Interviewer: The target is recombination protein NinG from Vibrionaceae: MRNMKRSYRLEKAQAQFNRFIRLRDAGKPCISCERYIELSQLDAGHYRSIGAAPELRFNEDNCHGQCRECNGFKSANKTEYRGSLIDKIGLKRVEEIEQHHPPANWSIEDIYQIEKEYKAKSDVMESRWEQYYESA

The starting minibinder is: MLSKKEKRAIKYIKKIIKKLEKNGDKDKEEDLQLIRNIVLALEGFSPKLSLDFIKRTKGKDVKEQIKESKKALKELEKFLEENQ

Here is the predicted structure of the unmutated complex.
């Protein structure tokens, strides 16, 4: 049986990483259909899925803002994603994501530090909006 | 000639403005979120346009926010045309 604590930590870290991706890509088009999506409806969609490439689940070049429709159904078709991704980050970086990657072998402590990092980055971004708009 | 990205952004901002008009004073939190989405879209093209929009809408009622949103859209259109 796998350690439920590790799986739980991965879930928490993934939530903060995905939150960061949504905030980073807010105001930009869906990576797949290129429509503009309100922040409340924007997902963090992985180019190489967590199942297929678990070592890339916290890779910022491997995850981009995507509408829920594309994330659920159309993102299984990588063609549209790949084209937009090349335009966004360049062919070389896309090819690097597509290369073979060794297992990441994160310890429980590594996963906790990832969670803390992305929580902190996300909090800074939200705090700037709150200060910017509501300060007076 | 505006790019597809630029045309989509203009269409999107028009849609948000229509939502603001429809919502009006009914839900101030929804109005705030709609304004945030305009700010985010503007920032993708011009940080200056986005900042100016924030300054002009901060603390204003929804009627003024709608007026400023329409003005910001016109300013974006002009900015995009001048950078052809």
């Amino acid at each position: 049986m796998r350690n439920m604590k590790r799986s739980y930590r991965l879930e928490k870290a993934q939530a903060q990483f995905n939150r960061f991706i949504r905030l980073r890509d807010a105001g930009k088009p869906c990576i797949s259909c290129e429509r503009y999506i309100e922040l409340s409806q924007l997902d963090a969609g992985h180019y190489r899925s967590i199942g297929a490439a678990p070592e890339l689940r916290f890779n910022e070049d491997n995850c981009h803002g995507q509408c829920r429709e594309c994330n659920g159904f159309k993102s299984a078709n990588k063609t549209e994603y790949r084209g937009s991704l090349i335009d966004k980050i360049g062919l070389k970086r896309v090819e690097e994501i597509e290369q073979h990657h060794p297992p990441a072998n994160w310890s429980i402590e590594d996963i906790y530090q990832i969670e803390k990092e992305y929580k902190a980055k996300s909090d800074v971004m939200e705090s700037r909006w709150e200060q910017y708009y509501e300060s007076a | 000639m505006l790019s597809k990205k630029e045309k989509r952004a203009i269409k999107y901002i028009k849609k948000i403005i229509k939502k603001l008009e429809k919502n009006g004073d009914k839900d101030k939190e929804e109005d705030l979120q709609l304004i945030r989405n305009i700010v985010l879209a503007l920032e993708g093209f011009s940080p200056k346009l986005s900042l100016d929009f924030i300054k002009r809408t901060k603390g204003k009622d929804v009627k003024e926010q709608i007026k400023e949103s329409k003005k910001a859209l016109k300013e974006l259109e002009k900015f995009l045309e001048e950078n052809q």

Designer: All structures and binding effects here are model predictions, so experiments might show something different.

Interviewer: What do A9K, L32I and L40A do to the starting binder?

Designer: Predicted binding is greatly reduced. Binder Leu32 lies against target Trp129 and Tyr133, whereas isoleucine keeps only Trp129. Shortening binder Leu40 nearly removes its contact with target Ala26, while Lys9 still meets target Tyr36. Thinner hydrophobic packing may explain the drop, and the starting design remains the parent.

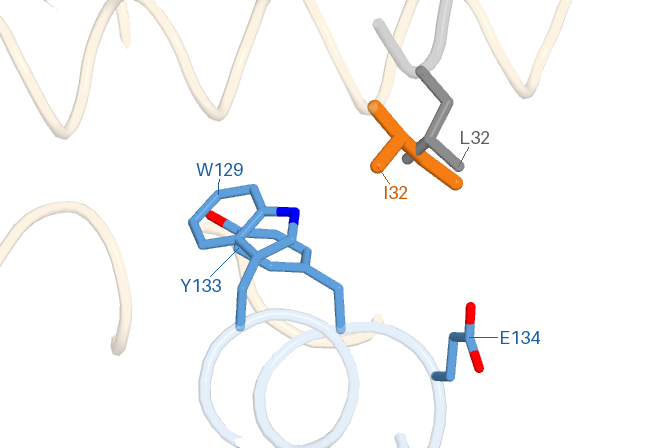
L32I beside target Trp129 and Tyr133, with the old side chain gray, the new one orange and target residues blue. Here and below, any dashes link polar atoms that lie close in one sampled model; the discussion ignores those that don't recur across predictions.

Interviewer: How about R8H, R36Y and K58M?

Designer: Computed binding goes down sharply. In the parent, Arg8 and Arg36 form salt bridges with target Glu34 and Glu126, respectively, and Lys58 rests on target Tyr133. The mutant cannot be placed reliably on the target, so what its new side chains do is unknown.

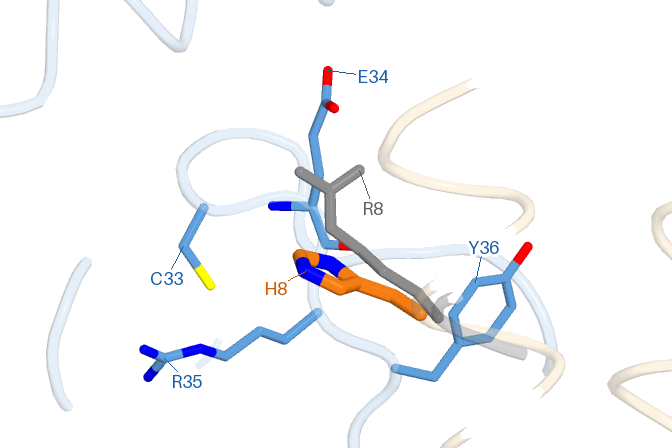
R8H with target Glu34, Arg35 and Tyr36.

Interviewer: And R8L, R36V and L40F?

Designer: Predicted affinity is much lower. Binder Leu8 still touches target Tyr36, and binder Val36 and Phe40 both reach target Trp129, but the arginines' salt bridges are gone. Binder Val39 also loses Trp129. The added aromatic contact apparently cannot make up for the other changes.

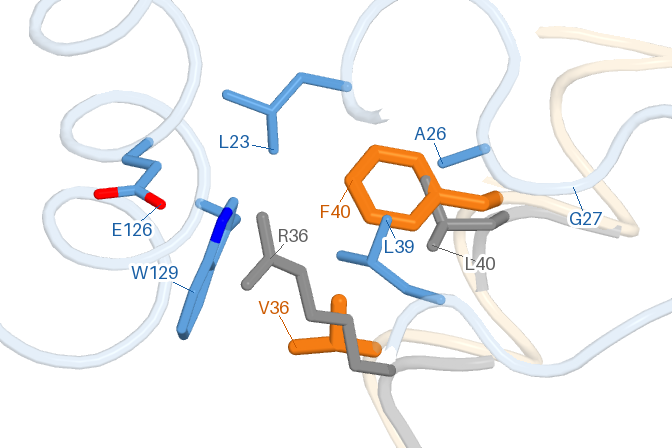
L40F and R36V among target Ala26, Leu39, Glu126 and Trp129.

Interviewer: What happens with R8K, I16K and R36S?

Designer: Predicted binding is strongly reduced, and no dependable arrangement of the complex emerges. The parent's Ile16 sits against target Glu38, while its Arg36 spans target Leu39, Trp129 and Glu126. Serine is probably too short to fill that role, though its effect cannot be separated from the others.

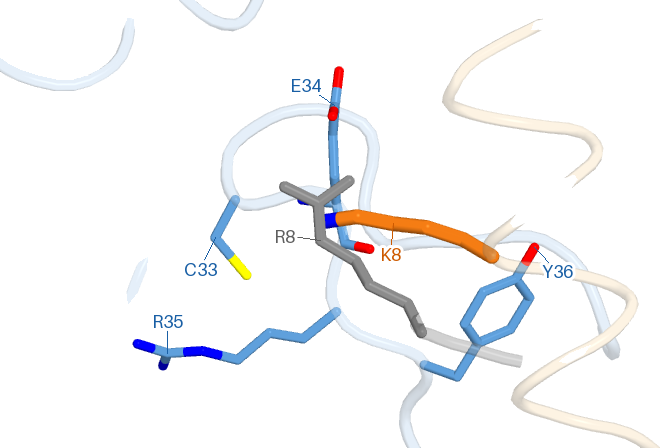
R8K near target Glu34 and Tyr36.

Interviewer: What about Y12F, K15E and D31N?

Designer: Predicted binding is improved, and this mutant becomes the parent. In the binder's first helix, Phe12 covers target Tyr36, Ile37 and Glu38 just as tyrosine does, suggesting that the hydroxyl is dispensable. Binder positions 15 and 31 have no lasting target contact before or after, while binder Lys5 gains packing against target Pro29 and Tyr36. The contacts do not reveal which substitution helps.

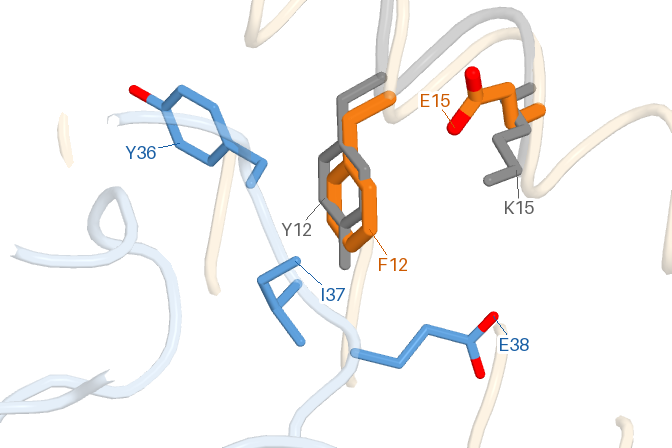
Y12F and K15E with target Tyr36, Ile37 and Glu38.

Interviewer: On that parent, what do R8K, A41R and L51F give?

Designer: A much lower predicted affinity. Binder Arg41 gains a hydrogen bond to the backbone of target Gly27 and leans on target Tyr36, but Lys8 lacks the old contact with target Glu34, and binder Lys5 loses its packing. Binder position 51 only grazes target Tyr132 with either side chain. The first helix may be seated less well.

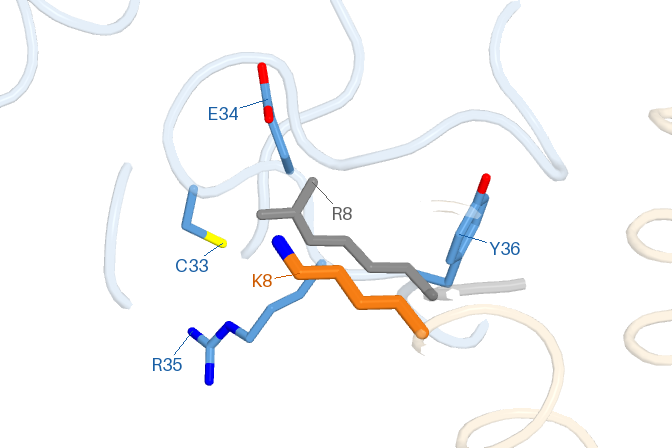
R8K alongside target Cys33, Glu34, Arg35 and Tyr36.

Interviewer: How does R8N with S50M fare?

Designer: Computed binding goes up, so both substitutions are carried forward. Binder Asn8 trades the salt bridge for a hydrogen bond to the backbone of target Glu34, and fits against target Arg35 and Tyr36. A positive charge is evidently not required here. Binder Lys4 and Lys5 now reach Glu34 too, and binder Thr57 hydrogen-bonds to target Tyr133. Met50, in the binder's third helix, makes no steady contact but could contribute indirectly.

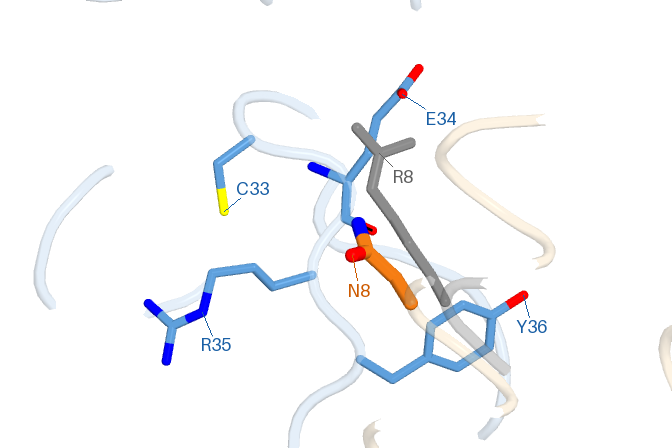
R8N with target Glu34, Arg35 and Tyr36.

Interviewer: What is the effect of N37K and I54V?

Designer: Predicted binding is greatly reduced. The parent's Asn37, in the second helix, lies against target Glu38 and hydrogen-bonds to the backbone of target Leu39, while its Ile54 touches target Tyr133. Lysine may fit that backbone poorly and valine may fall short of the ring, but the mutant's placement is too uncertain to tell.

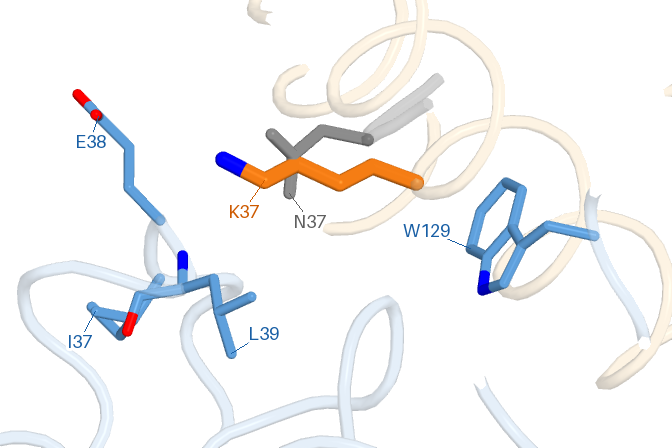
N37K near target Ile37, Glu38, Leu39 and Trp129.

Interviewer: And E29H with N37L?

Designer: Computed binding goes down steeply. Binder Leu37 meets target Ala26, but its nonpolar side chain cannot keep the hydrogen bond to target Leu39. Binder His29 only brushes target Glu130. Despite some gains elsewhere, the first helix loses packing against target Glu34 and Glu38, which suggests that asparagine helps position the binder.

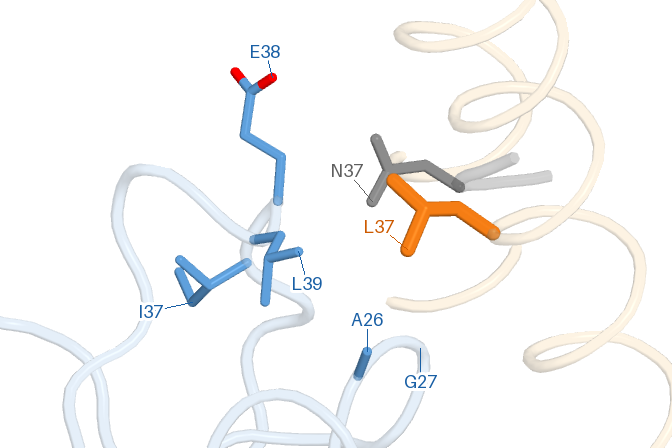
N37L among target Ala26, Glu38 and Leu39.

Interviewer: What comes of K4M, K19W and Q33A?

Designer: Predicted affinity is far lower. The parent's Lys4 hydrogen-bonds to the backbone of target Cys33, and its Lys19 pairs with target Glu38. Methionine and tryptophan preserve neither interaction, and binder Ala33 gives up a faint contact with target Trp129. Removing positive charges beside this acidic target loop is a plausible cost.

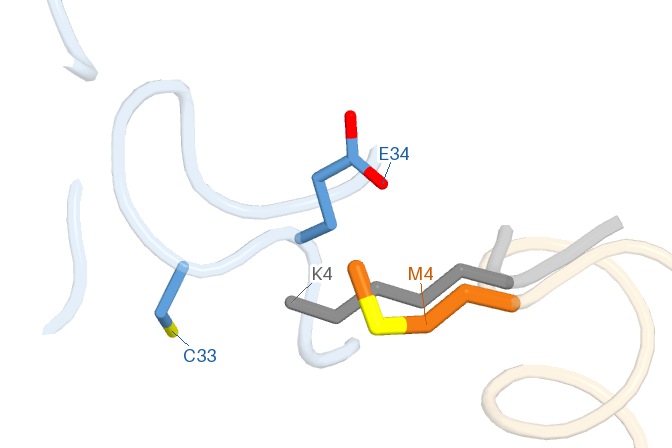
K4M beside target Cys33 and Glu34.

Interviewer: How do F12N and L32V compare with the parent?

Designer: Predicted binding is severely reduced, with no trustworthy model of the complex. Both substitutions shrink hydrophobic side chains: binder Phe12 covers the target loop around Ile37, and binder Leu32 meets Trp129 and Tyr133 on a target helix. Lost packing at either site could be responsible.

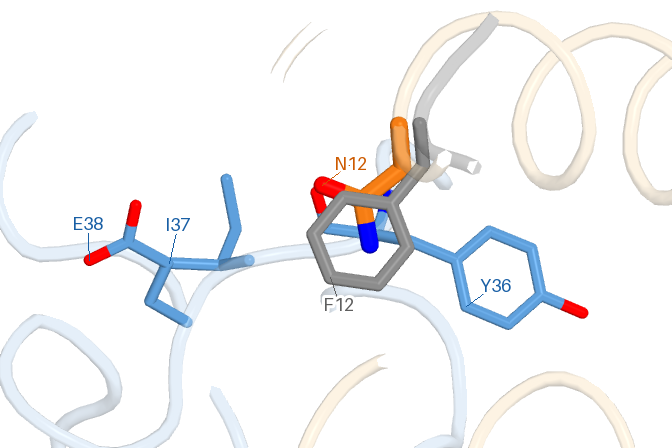
F12N with target Tyr36, Ile37 and Glu38.

Interviewer: What about F12W and N37D?

Designer: Computed binding goes down a long way. Binder Trp12 retains target Tyr36 and Ile37 but loses Glu38, and binder Asp37 lacks the hydrogen bond to target Leu39. Binder Ile16 and Lys19 also let go of Glu38. Repulsion between the new aspartate and that glutamate would fit this pattern, although the bulkier ring may matter too.

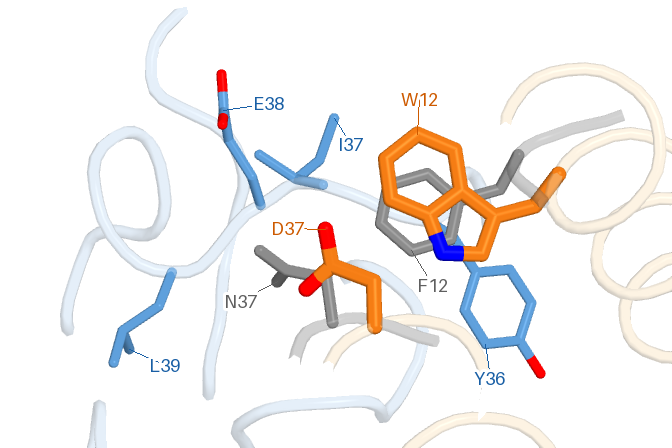
F12W and N37D along target Tyr36, Ile37, Glu38 and Leu39.

Interviewer: And L32I together with R36L?

Designer: Predicted affinity is lower. Binder Ile32 holds target Tyr133 but loses Trp129. Binder Leu36 stays against Trp129, without arginine's reach to target Leu39 or its salt bridge to Glu126. Binder Ile54 and Thr57 also lose Tyr133. Arginine probably suits this site because it offers both a long stem for packing and a charged tip.

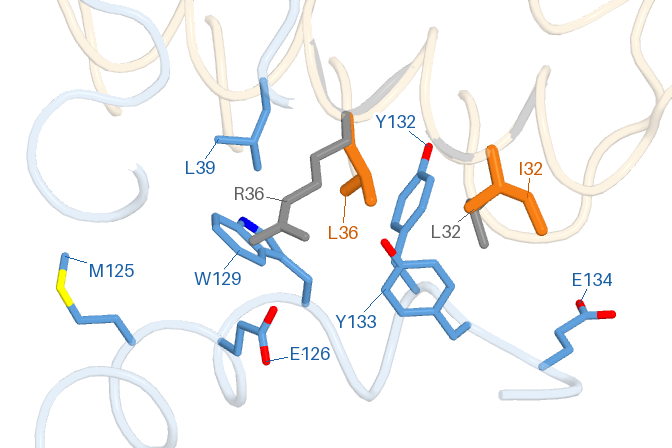
R36L and L32I among target Leu39, Glu126, Trp129 and Tyr133.

Interviewer: What do L32F, L34K and A41K do?

Designer: Predicted binding is sharply reduced. In the parent, Leu34 and Ala41 merely skim target Glu38 and Gly27, while Leu32 nestles against target Trp129 and Tyr133. Phenylalanine might crowd those rings, or the lysines might disturb the binder's second helix, but without a reliable bound structure the cause stays open.

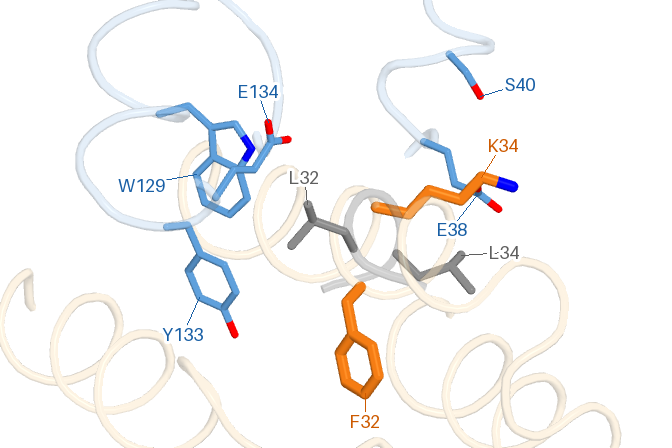
L32F and L34K laid onto the parent's pose, with target Glu38, Trp129 and Tyr133.

Interviewer: How about A9M, E29K and Q65L?

Designer: Predicted binding is essentially unchanged, and the parent stays. Binder Met9 touches target Tyr36 as alanine does, so the extra length brings no evident benefit. Binder positions 29 and 65 make no persistent target contact in either design. Binder Lys4 and Phe45 lose some packing, with little net effect.

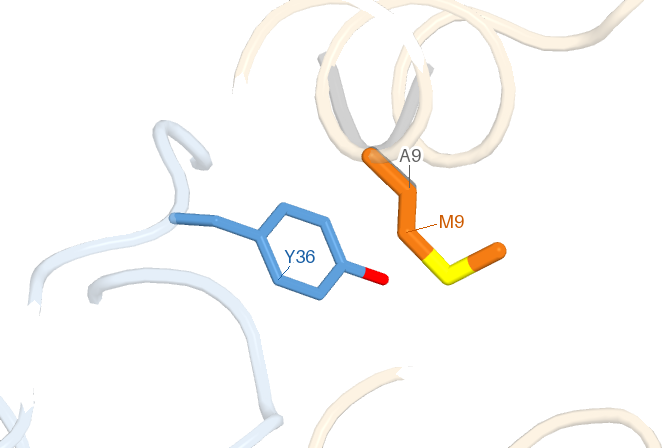
A9M beside target Tyr36.

Interviewer: What happens with A41V, F45Y and L51F?

Designer: Predicted affinity is higher, and these substitutions are kept. Binder Val41 now rests against target Tyr36, and binder Tyr45 hydrogen-bonds to that residue where phenylalanine only packs. In the binder's third helix, Phe51 and Met50 gain contact with target Tyr132. Nearby, binder Lys58 meets target Tyr133 and hydrogen-bonds to the backbone of Glu134. Fuller coverage of the tyrosines may explain the gain, but no substitution earns the credit alone, and L51F also appears in an earlier mutant with much lower predicted affinity.

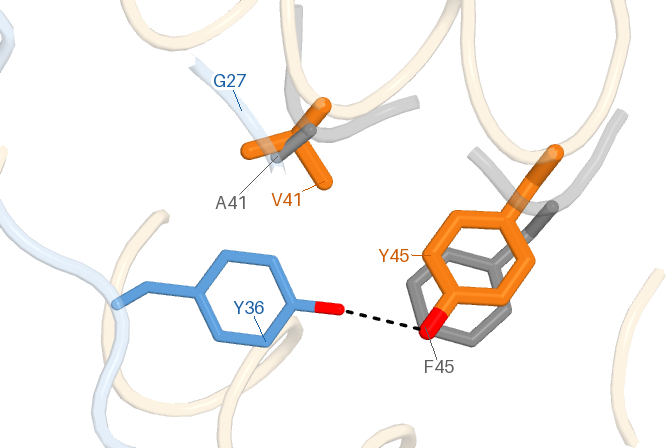
A41V and F45Y with target Gly27 and Tyr36.

Interviewer: Which design is best overall?

Designer: That last mutant, which carries R8N, Y12F, K15E, D31N, A41V, F45Y, S50M and L51F. Its predicted binding is greatly improved over the start, and its interface is modelled with confidence.

Its sequence is: MLSKKEKNAIKFIKEIIKKLEKNGDKDKEENLQLIRNIVLVLEGYSPKLMFDFIKRTKGKDVKEQIKESKKALKELEKFLEENQ

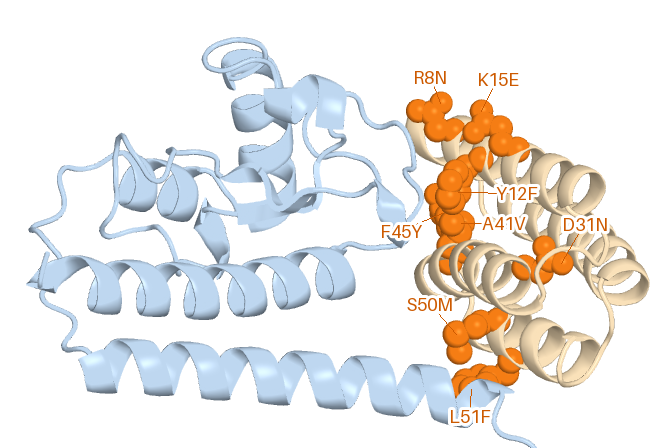
The whole final complex, with the target pale blue, the binder pale orange and side chains that differ from the start as orange spheres.

Interviewer: So what does this target want from a binder?

Designer: The predictions favor covering both the target loop from Glu34 to Glu38 and the helix bearing Trp129, Tyr132 and Tyr133. At the loop, they favor a phenyl ring at binder position 12, hydrophobic Ile16, and positive Lys19 facing target Glu38. Neutral amides at binder positions 8 and 37 supply hydrogen bonds to the target backbone, while binder Val41 and Tyr45 engage target Tyr36.

At the helix, they favor binder Leu32, Ile35, Val39, Met50, Phe51 and Ile54 as a hydrophobic surface for the rings. Binder Arg36 links that surface to target Glu126, and binder Leu40 covers target Ala26.

Since every mutant combines substitutions, the cautions are inferences. The predictions argue against replacing the binder's Arg36 or Asn37, reshaping Leu32, making position 12 much smaller or larger, and removing positive charge or adding negative charge right beside target Glu38.